# Minibinder variants against an Anthophila decarboxylase

The target is 2-oxo-4-hydroxy-4-carboxy-5-ureidoimidazoline decarboxylase from Anthophila, possibly a single domain of it. Nothing here is tested at the bench: all structures and effects on binding are computed.

Target sequence: MYHTRGSGGILSMPEVNALGDEEFAWLFDNVVEQNPDVAKHVAPKRPFASRRQLKRCFYEYLDNLDVDEKEEVLLNHSDILGQLLDGSLLYDTQYEQENIIFQAMSNEEKELLSTYNESYKEKFGIPFVTSTWENRNRAILTSIQARLQDTRENELQVAFTELKKLCKKRLNHLVWPDVMVSRRT

Starting design: MLEKLKEAFELYLKTGDESPLEKAMSELRKSSGSGSTFSSKEEKKAYEFAKFIIIFLVQRENR

The two are predicted to dock like this:
Amino acid sequence: MYHTRGSGGILSMPEVNALGDEEFAWLFDNVVEQNPDVAKHVAPKRPFASRRQLKRCFYEYLDNLDVDEKEEVLLNHSDILGQLLDGSLLYDTQYEQENIIFQAMSNEEKELLSTYNESYKEKFGIPFVTSTWENRNRAILTSIQARLQDTRENELQVAFTELKKLCKKRLNHLVWPDVMVSRRT
Amino acid sequence: MLEKLKEAFELYLKTGDESPLEKAMSELRKSSGSGSTFSSKEEKKAYEFAKFIIIFLVQRENR
Repeated sequence: MYHTRGSGGILSMPEVNALGDEEFAWLFDNVVEQNPDVAKHVAPKRPFASRRQLKRCFYEYLDNLDVDEKEEVLLNHSDILGQLLDGSLLYDTQYEQENIIFQAMSNEEKELLSTYNESYKEKFGIPFVTSTWENRNRAILTSIQARLQDTRENELQVAFTELKKLCKKRLNHLVWPDVMVSRRT
Repeated sequence: MLEKLKEAFELYLKTGDESPLEKAMSELRKSSGSGSTFSSKEEKKAYEFAKFIIIFLVQRENR
């Protein structure tokens, strides 16, 4: 009986379109991590024809930001690794997978991750942003270590891409996929 | 904050009186400008419960 996939949505597109601007901005406020103004800019574009169009509106807003604005969006992003490492992460439901993977790490791995996270923030001046957490050995460590090797300019582009992927994942979790209806008359 | 919101929602479900709920939601909205930075676990839980309430109401209206 129990087959509820966490991949299903919460709101249908008609329900999204029925929200007022303030309700939309509230519900979608952290779709772009710590950047609630994005949802405020997207809210007036209702009604959306589809979940795909909703996602496109978020992506278009983000892509139209200039370099300095994109950097500020990244700078606002929560330091999830730092908060996991010091035990201060307060919102476990949204970060359930991250917390599970982190708790499975050895103390030695956690110390190495701490060193990499501090080096990353020192080198690039932004929190480490990743859209994917893997339950494999050292995947997160390998990822941050590899990204540490790049230039700041290239890393900002990679980080912003990861932020957009996270935005897409959060929208997919919040909104039901579009319904494909066979039209035969 | 969370307890007030729960009590207001329970009252709404029992009686249809939305005034305490509207007040509690409005106060939470004003205090949570960014909506993702919280000073306590209780504040975070209240904010998430408020999101649930918005979803519940819109789904009830659309059914």

The 63-residue binder engages mainly through helix 3. Its Y47, A50, K51 and I54 gather around target W26, joined by L28 and R29 from helix 2. Binder R29 forms a salt bridge with target E22, and binder K51 another with target D29. Farther along, binder I55 and V58 cover a patch including target I10, L11, L19 and L27, while Q59 hydrogen-bonds to target E15 and the I10 backbone. Binder K41 and K44 reach target L90.

Mutations always refer to the binder. Each variant is built on and compared with the template, the best design so far.

## 1. I55F

I55F ranks far lower than the starting design. The isoleucine in helix 3 nestles against target I10, L11 and L27, whereas the phenylalanine variant cannot be placed reliably. A rigid ring is probably too bulky for this hydrophobic patch, and I55 stays.

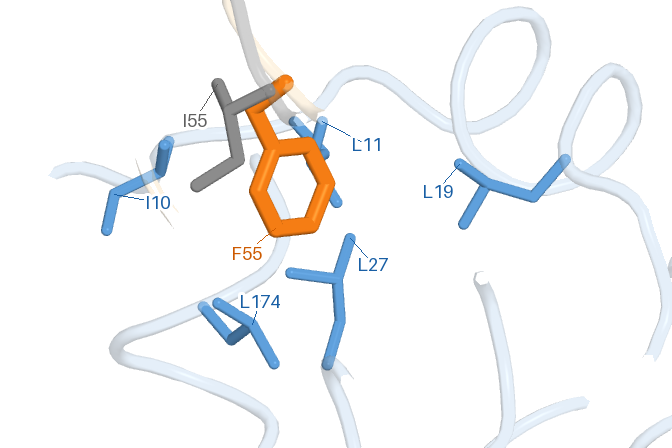
I55F overlaid on the earlier pose, with the old side chain gray, the new one orange and target I10, L11, L19, L27 and L174 blue. Dashes in these pictures mark polar contacts in a single prediction; the text counts only contacts that most of the models share.

## 2. N62F

With N62F, the modelled interface improves. The asparagine at the end of helix 3 only grazes target E15 and A18; phenylalanine lies against both and reaches P14. Covering this largely nonpolar surface seems to outweigh binder K44 losing its contacts with target Y91. F62 enters the template.

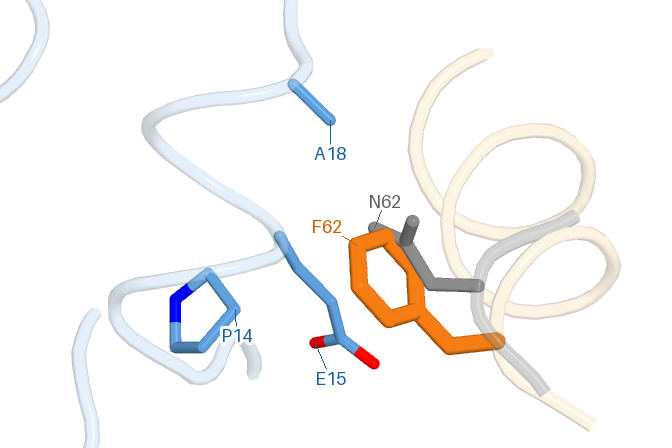
N62F beside target P14, E15 and A18.

## 3. S34R

S34R scores level with the template. Serine and arginine alike merely brush target P36 from the binder's loop, so the added charge finds no apparent partner. S34 is retained.

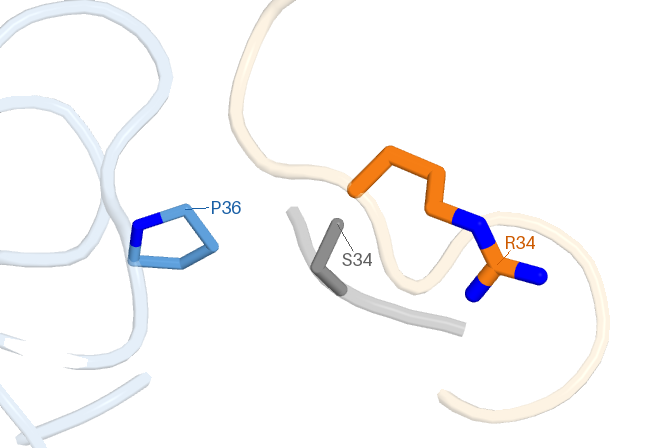
S34R near target P36.

## 4. R29S

The predicted effect of R29S is strongly negative. Arginine pairs with target E22 and leans on W26, while serine leaves the binding mode uncertain. Serine lacks both the charge and the reach for that double role, which may explain the drop. R29 stays.

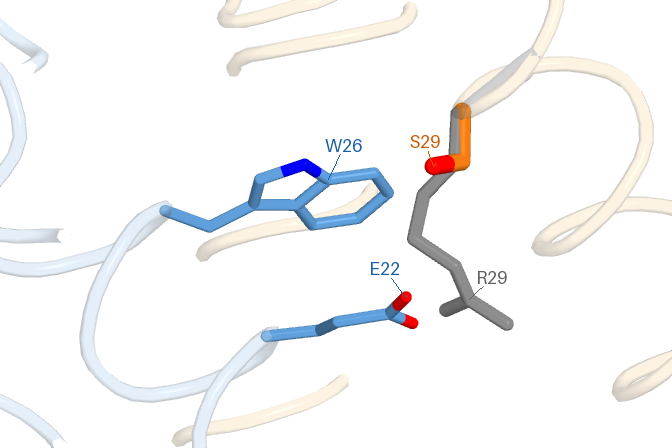
R29S overlaid on the earlier pose, with target E22 and W26.

## 5. R29D+S36A

R29D+S36A scores far below the template and is discarded. No dependable complex emerges. Aspartate would put a negative charge near target E22, the arginine's former partner, while loop residue S36 has only glancing contact with target Q34 and P36 to lose. R29D is the likelier cause, though the mutations are not separated.

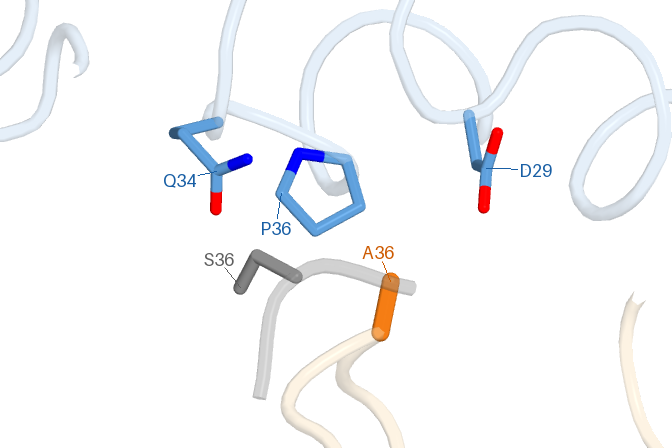
S36A overlaid on the earlier pose, with target D29, Q34 and P36.

## 6. R29M

The modelled interface deteriorates sharply with R29M, and the binder's placement is again unresolved. Methionine is long enough that it might still lie against target W26, but it cannot form a salt bridge with E22. Length without charge appears insufficient, so the template keeps R29.

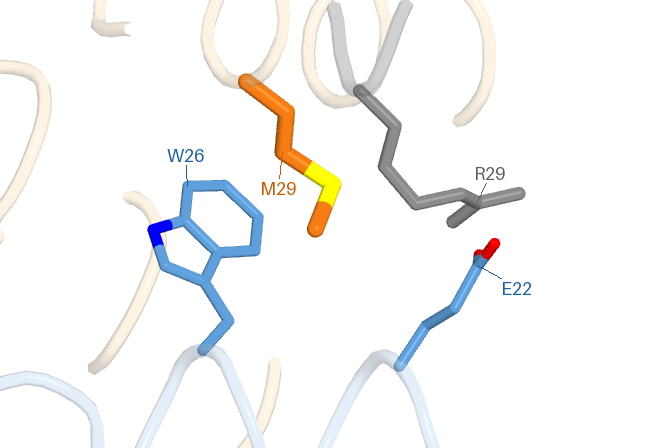
R29M with target E22 and W26.

## 7. R29N+I54V

R29N+I54V ranks far lower, with no trustworthy binding mode, and is dropped. Asparagine removes the charge facing target E22, and valine shortens a helix 3 side chain that contacts target E23, W26 and L27. Losing R29 could account for the whole result, so the tolerance of position 54 remains unknown.

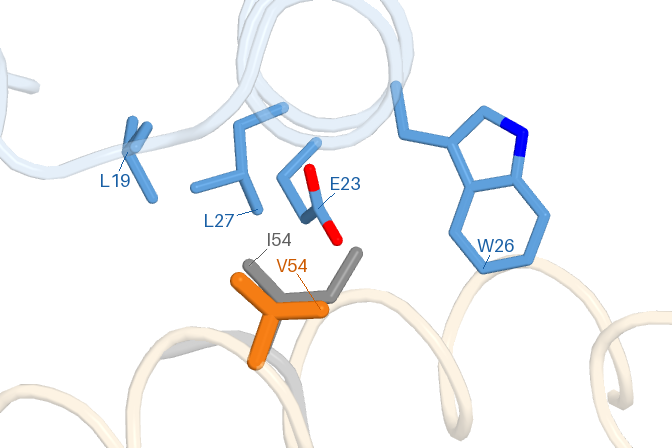
I54V overlaid on the earlier pose, with target L19, E23, W26 and L27.

## 8. A50E

For A50E, the predicted effect is large and negative. The alanine in helix 3 sits directly against target W26, and the glutamate variant finds no convincing position. There is probably too little room for a long, charged side chain beside the indole. The template is unchanged.

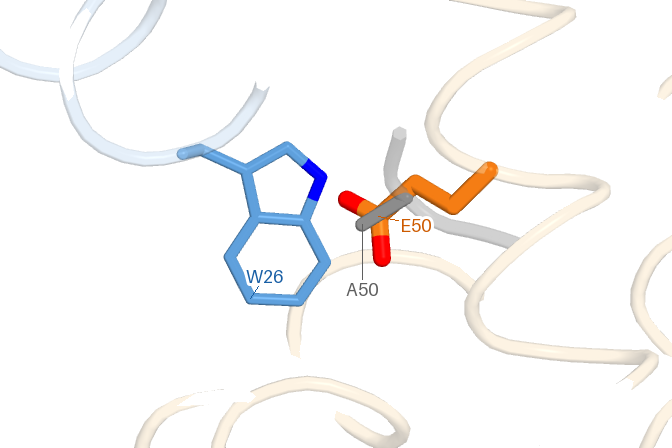
A50E next to target W26.

## 9. A50G

A50G scores above the template and is carried forward. Glycine has only faint contact with target W26, but binder Y47 gains a backbone hydrogen bond to that residue. Although glycine usually costs helix stability, removing the methyl group may let the tryptophan settle closer to the helix.

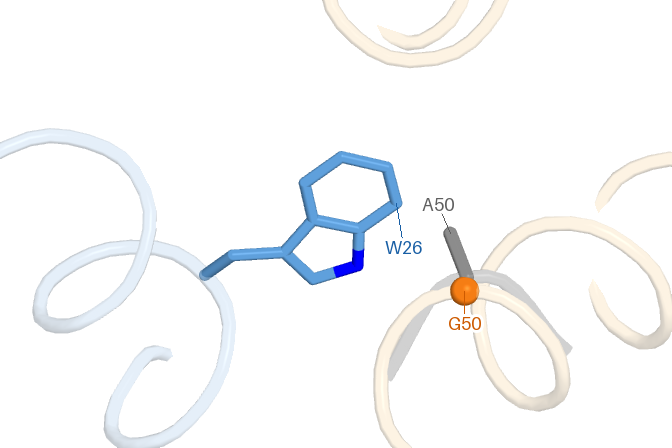
A50G next to target W26.

## 10. Y47W+R63Q

Y47W+R63Q ranks higher and becomes the template. Tryptophan keeps the tyrosine's packing and backbone hydrogen bond with target W26, and adds a hydrogen bond to target D29 that the preceding template lacks. Terminal position 63 has no lasting target contact either way. The contacts point toward W47, but its contribution is not isolated.

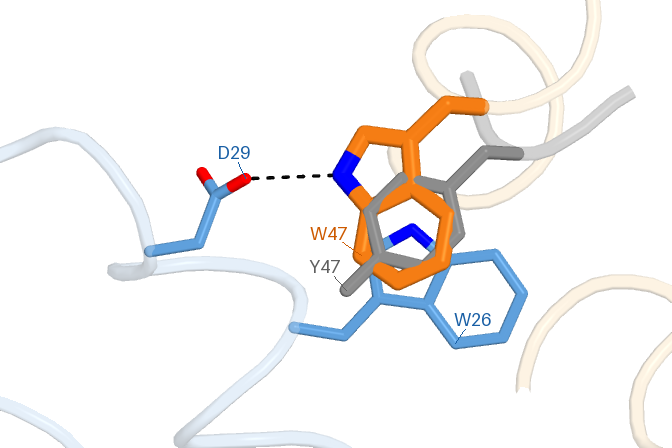
Y47W with target W26 and D29.

## 11. L28T+K44R

The predicted effect of L28T+K44R is neutral. Threonine in helix 2 still contacts target W26, as leucine does. In helix 3, arginine trades the lysine's marginal contact with target D92 for packing against L90. Both seem tolerated, unless their effects cancel, and neither is adopted.

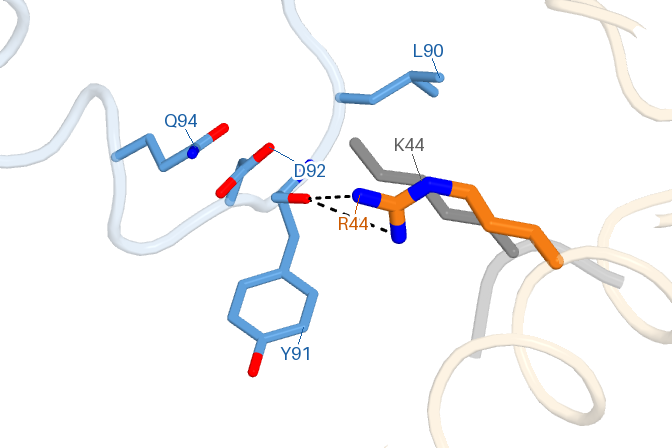
K44R near target L90, Y91, D92 and Q94.

## 12. E22H+G33E+Q59H

E22H+G33E+Q59H ranks about even with the template. Binder positions 22 and 33, in helix 2, make no persistent target contact before or after. H59 preserves the glutamine's hydrogen bonds to target E15 and the I10 backbone, but loses its packing against E15. The set is not kept.

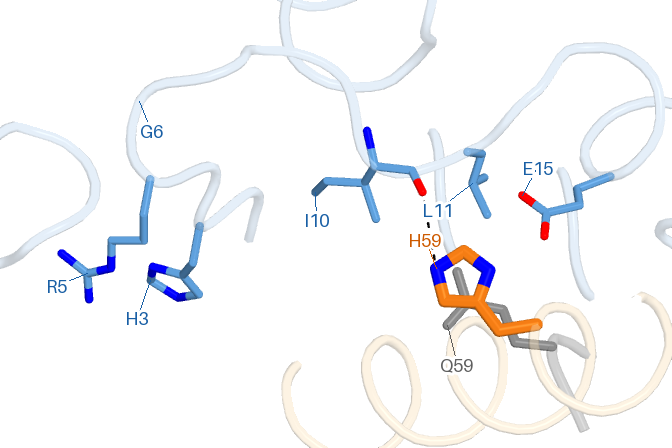
Q59H among target H3, R5, G6, I10, L11 and E15.

## 13. W47Y+K51L

With W47Y+K51L, the modelled interface deteriorates badly. Leucine keeps the lysine's contacts with target W26 and L27 but forfeits the salt bridge to D29. Tyrosine still hydrogen-bonds to target D29, yet lacks the backbone bond to W26. The binder moves, gaining a hydrogen bond from S34 to target Q34 as R29 loses packing against target E22. Since earlier templates accommodate Y47, K51L is the stronger suspect. Both are discarded.

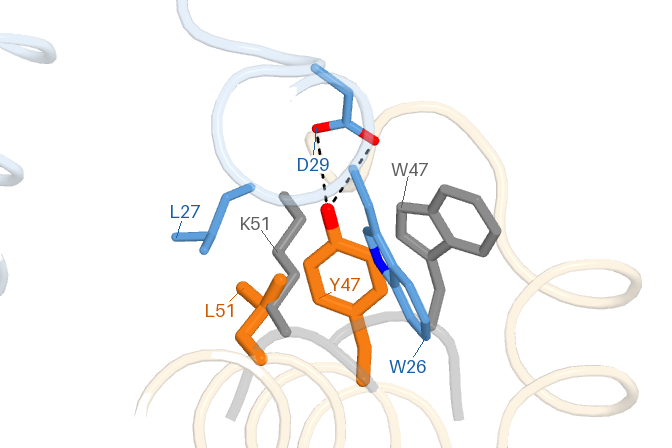
W47Y and K51L with target W26, L27 and D29.

## 14. K51W

K51W scores far below the template. The binder repositions, with the new tryptophan against target I10, L27 and L174 and away from W26. The salt bridge to target D29 disappears, as does binder W47's hydrogen bond to it. Hydrophobic contact seems a poor substitute for the lysine's charge, and K51 stays.

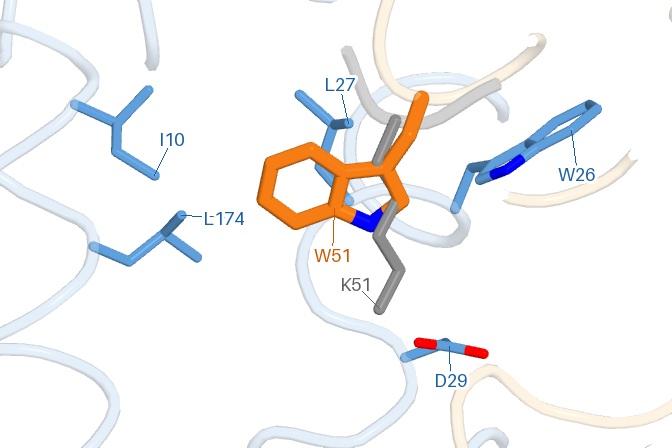
K51W with target I10, W26, L27, D29 and L174.

## 15. M25R+S36A+F52M

M25R+S36A+F52M ranks lower and is set aside. R25 in helix 2 retains the methionine's contact with target W26 and adds a salt bridge to E23. Position 36 rests against target P36 in both designs, and position 52 stays out of the interface. These contacts do not explain the decline.

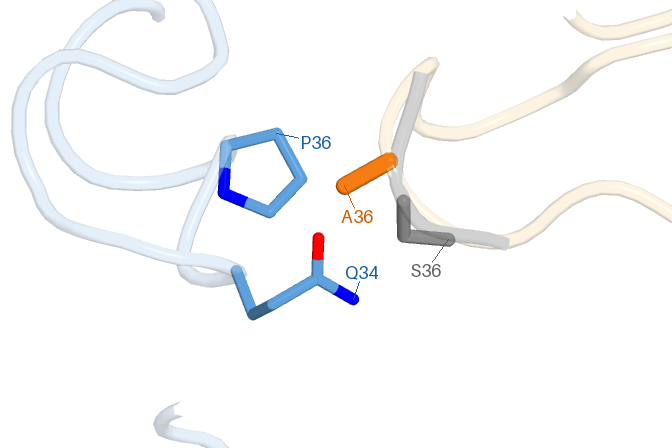
S36A near target Q34 and P36.

## 16. S32V+G33E+Q59H

The predicted effect of S32V+G33E+Q59H is positive, and all three join the template. Position 32 in helix 2 remains clear of the target, E33 newly skims target K40, and H59 keeps the hydrogen bond to the target I10 backbone while losing E15. The contacts offer no clear reason for the gain. Variant 12 differs only at binder positions 22 and 32, so either V32 helps or H22 masks a benefit of the shared mutations.

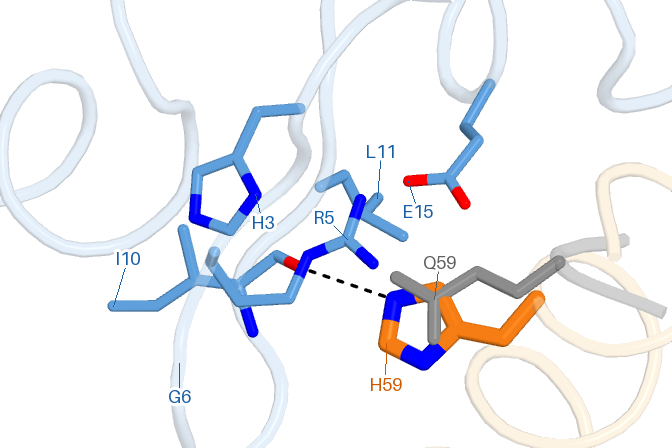
Q59H among target H3, R5, G6, I10, L11 and E15.

## 17. I55V+H59Q

I55V+H59Q scores on a par with the template. Valine maintains the isoleucine's contacts with target L11 and L27 and also meets I10. Glutamine holds the bond to the target I10 backbone and restores packing and hydrogen bonding with E15. These extra contacts bring no net gain, so I55 and H59 remain.

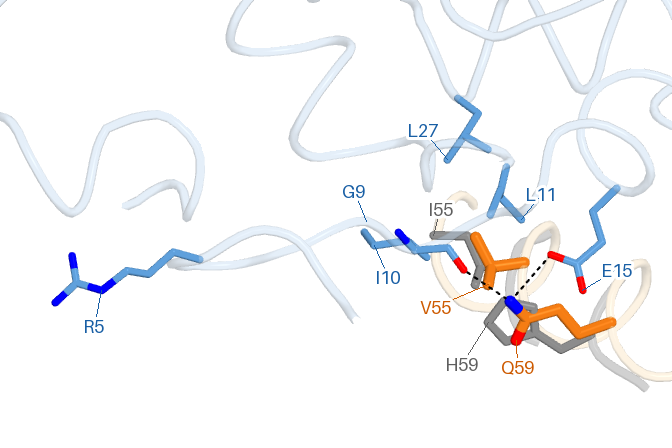
I55V and H59Q with target R5, G9, I10, L11, E15 and L27.

## The best design

Variant 16 is the best overall, carrying S32V+G33E+Y47W+A50G+Q59H+N62F+R63Q. It ranks far higher than the starting design, and its interface is predicted with confidence.

Final sequence: MLEKLKEAFELYLKTGDESPLEKAMSELRKSVESGSTFSSKEEKKAWEFGKFIIIFLVHREFQ

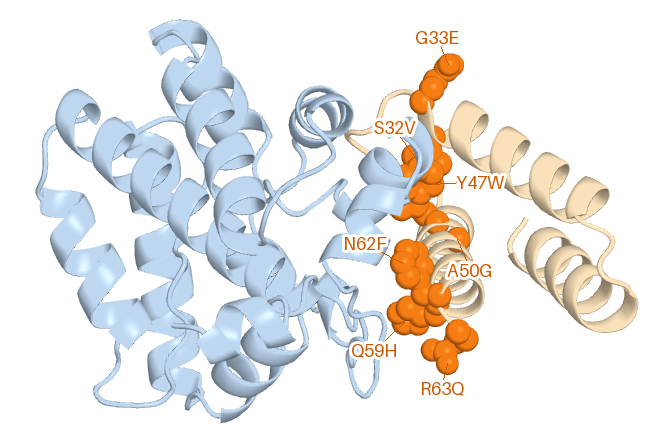
The final complex, with the target pale blue, the binder pale orange and side chains that differ from the start as orange spheres.

## What the predictions favor

The modelled interface centres on target W26, surrounded by binder M25, L28, R29, W47, K51 and I54. The predictions favor an aromatic residue at 47, with tryptophan in the best design, and minimal bulk at 50, where glycine outranks alanine. Positive charges flank this core: binder R29 pairs with target E22, and binder K51 with target D29. Binder K44 also pairs with target D92 in the final model, though this peripheral contact varies between designs.

Along helix 3, branched aliphatic residues at 54, 55 and 58 cover the hydrophobic surface around target L11, L19 and L27. Glutamine or histidine at 59 can hydrogen-bond to the target I10 backbone, and phenylalanine at 62 extends the interface over target P14, E15 and A18.

The changes to avoid are removing the positive charge at 29 or 51, placing glutamate at 50, and putting phenylalanine at 55. Each comes with a large predicted loss.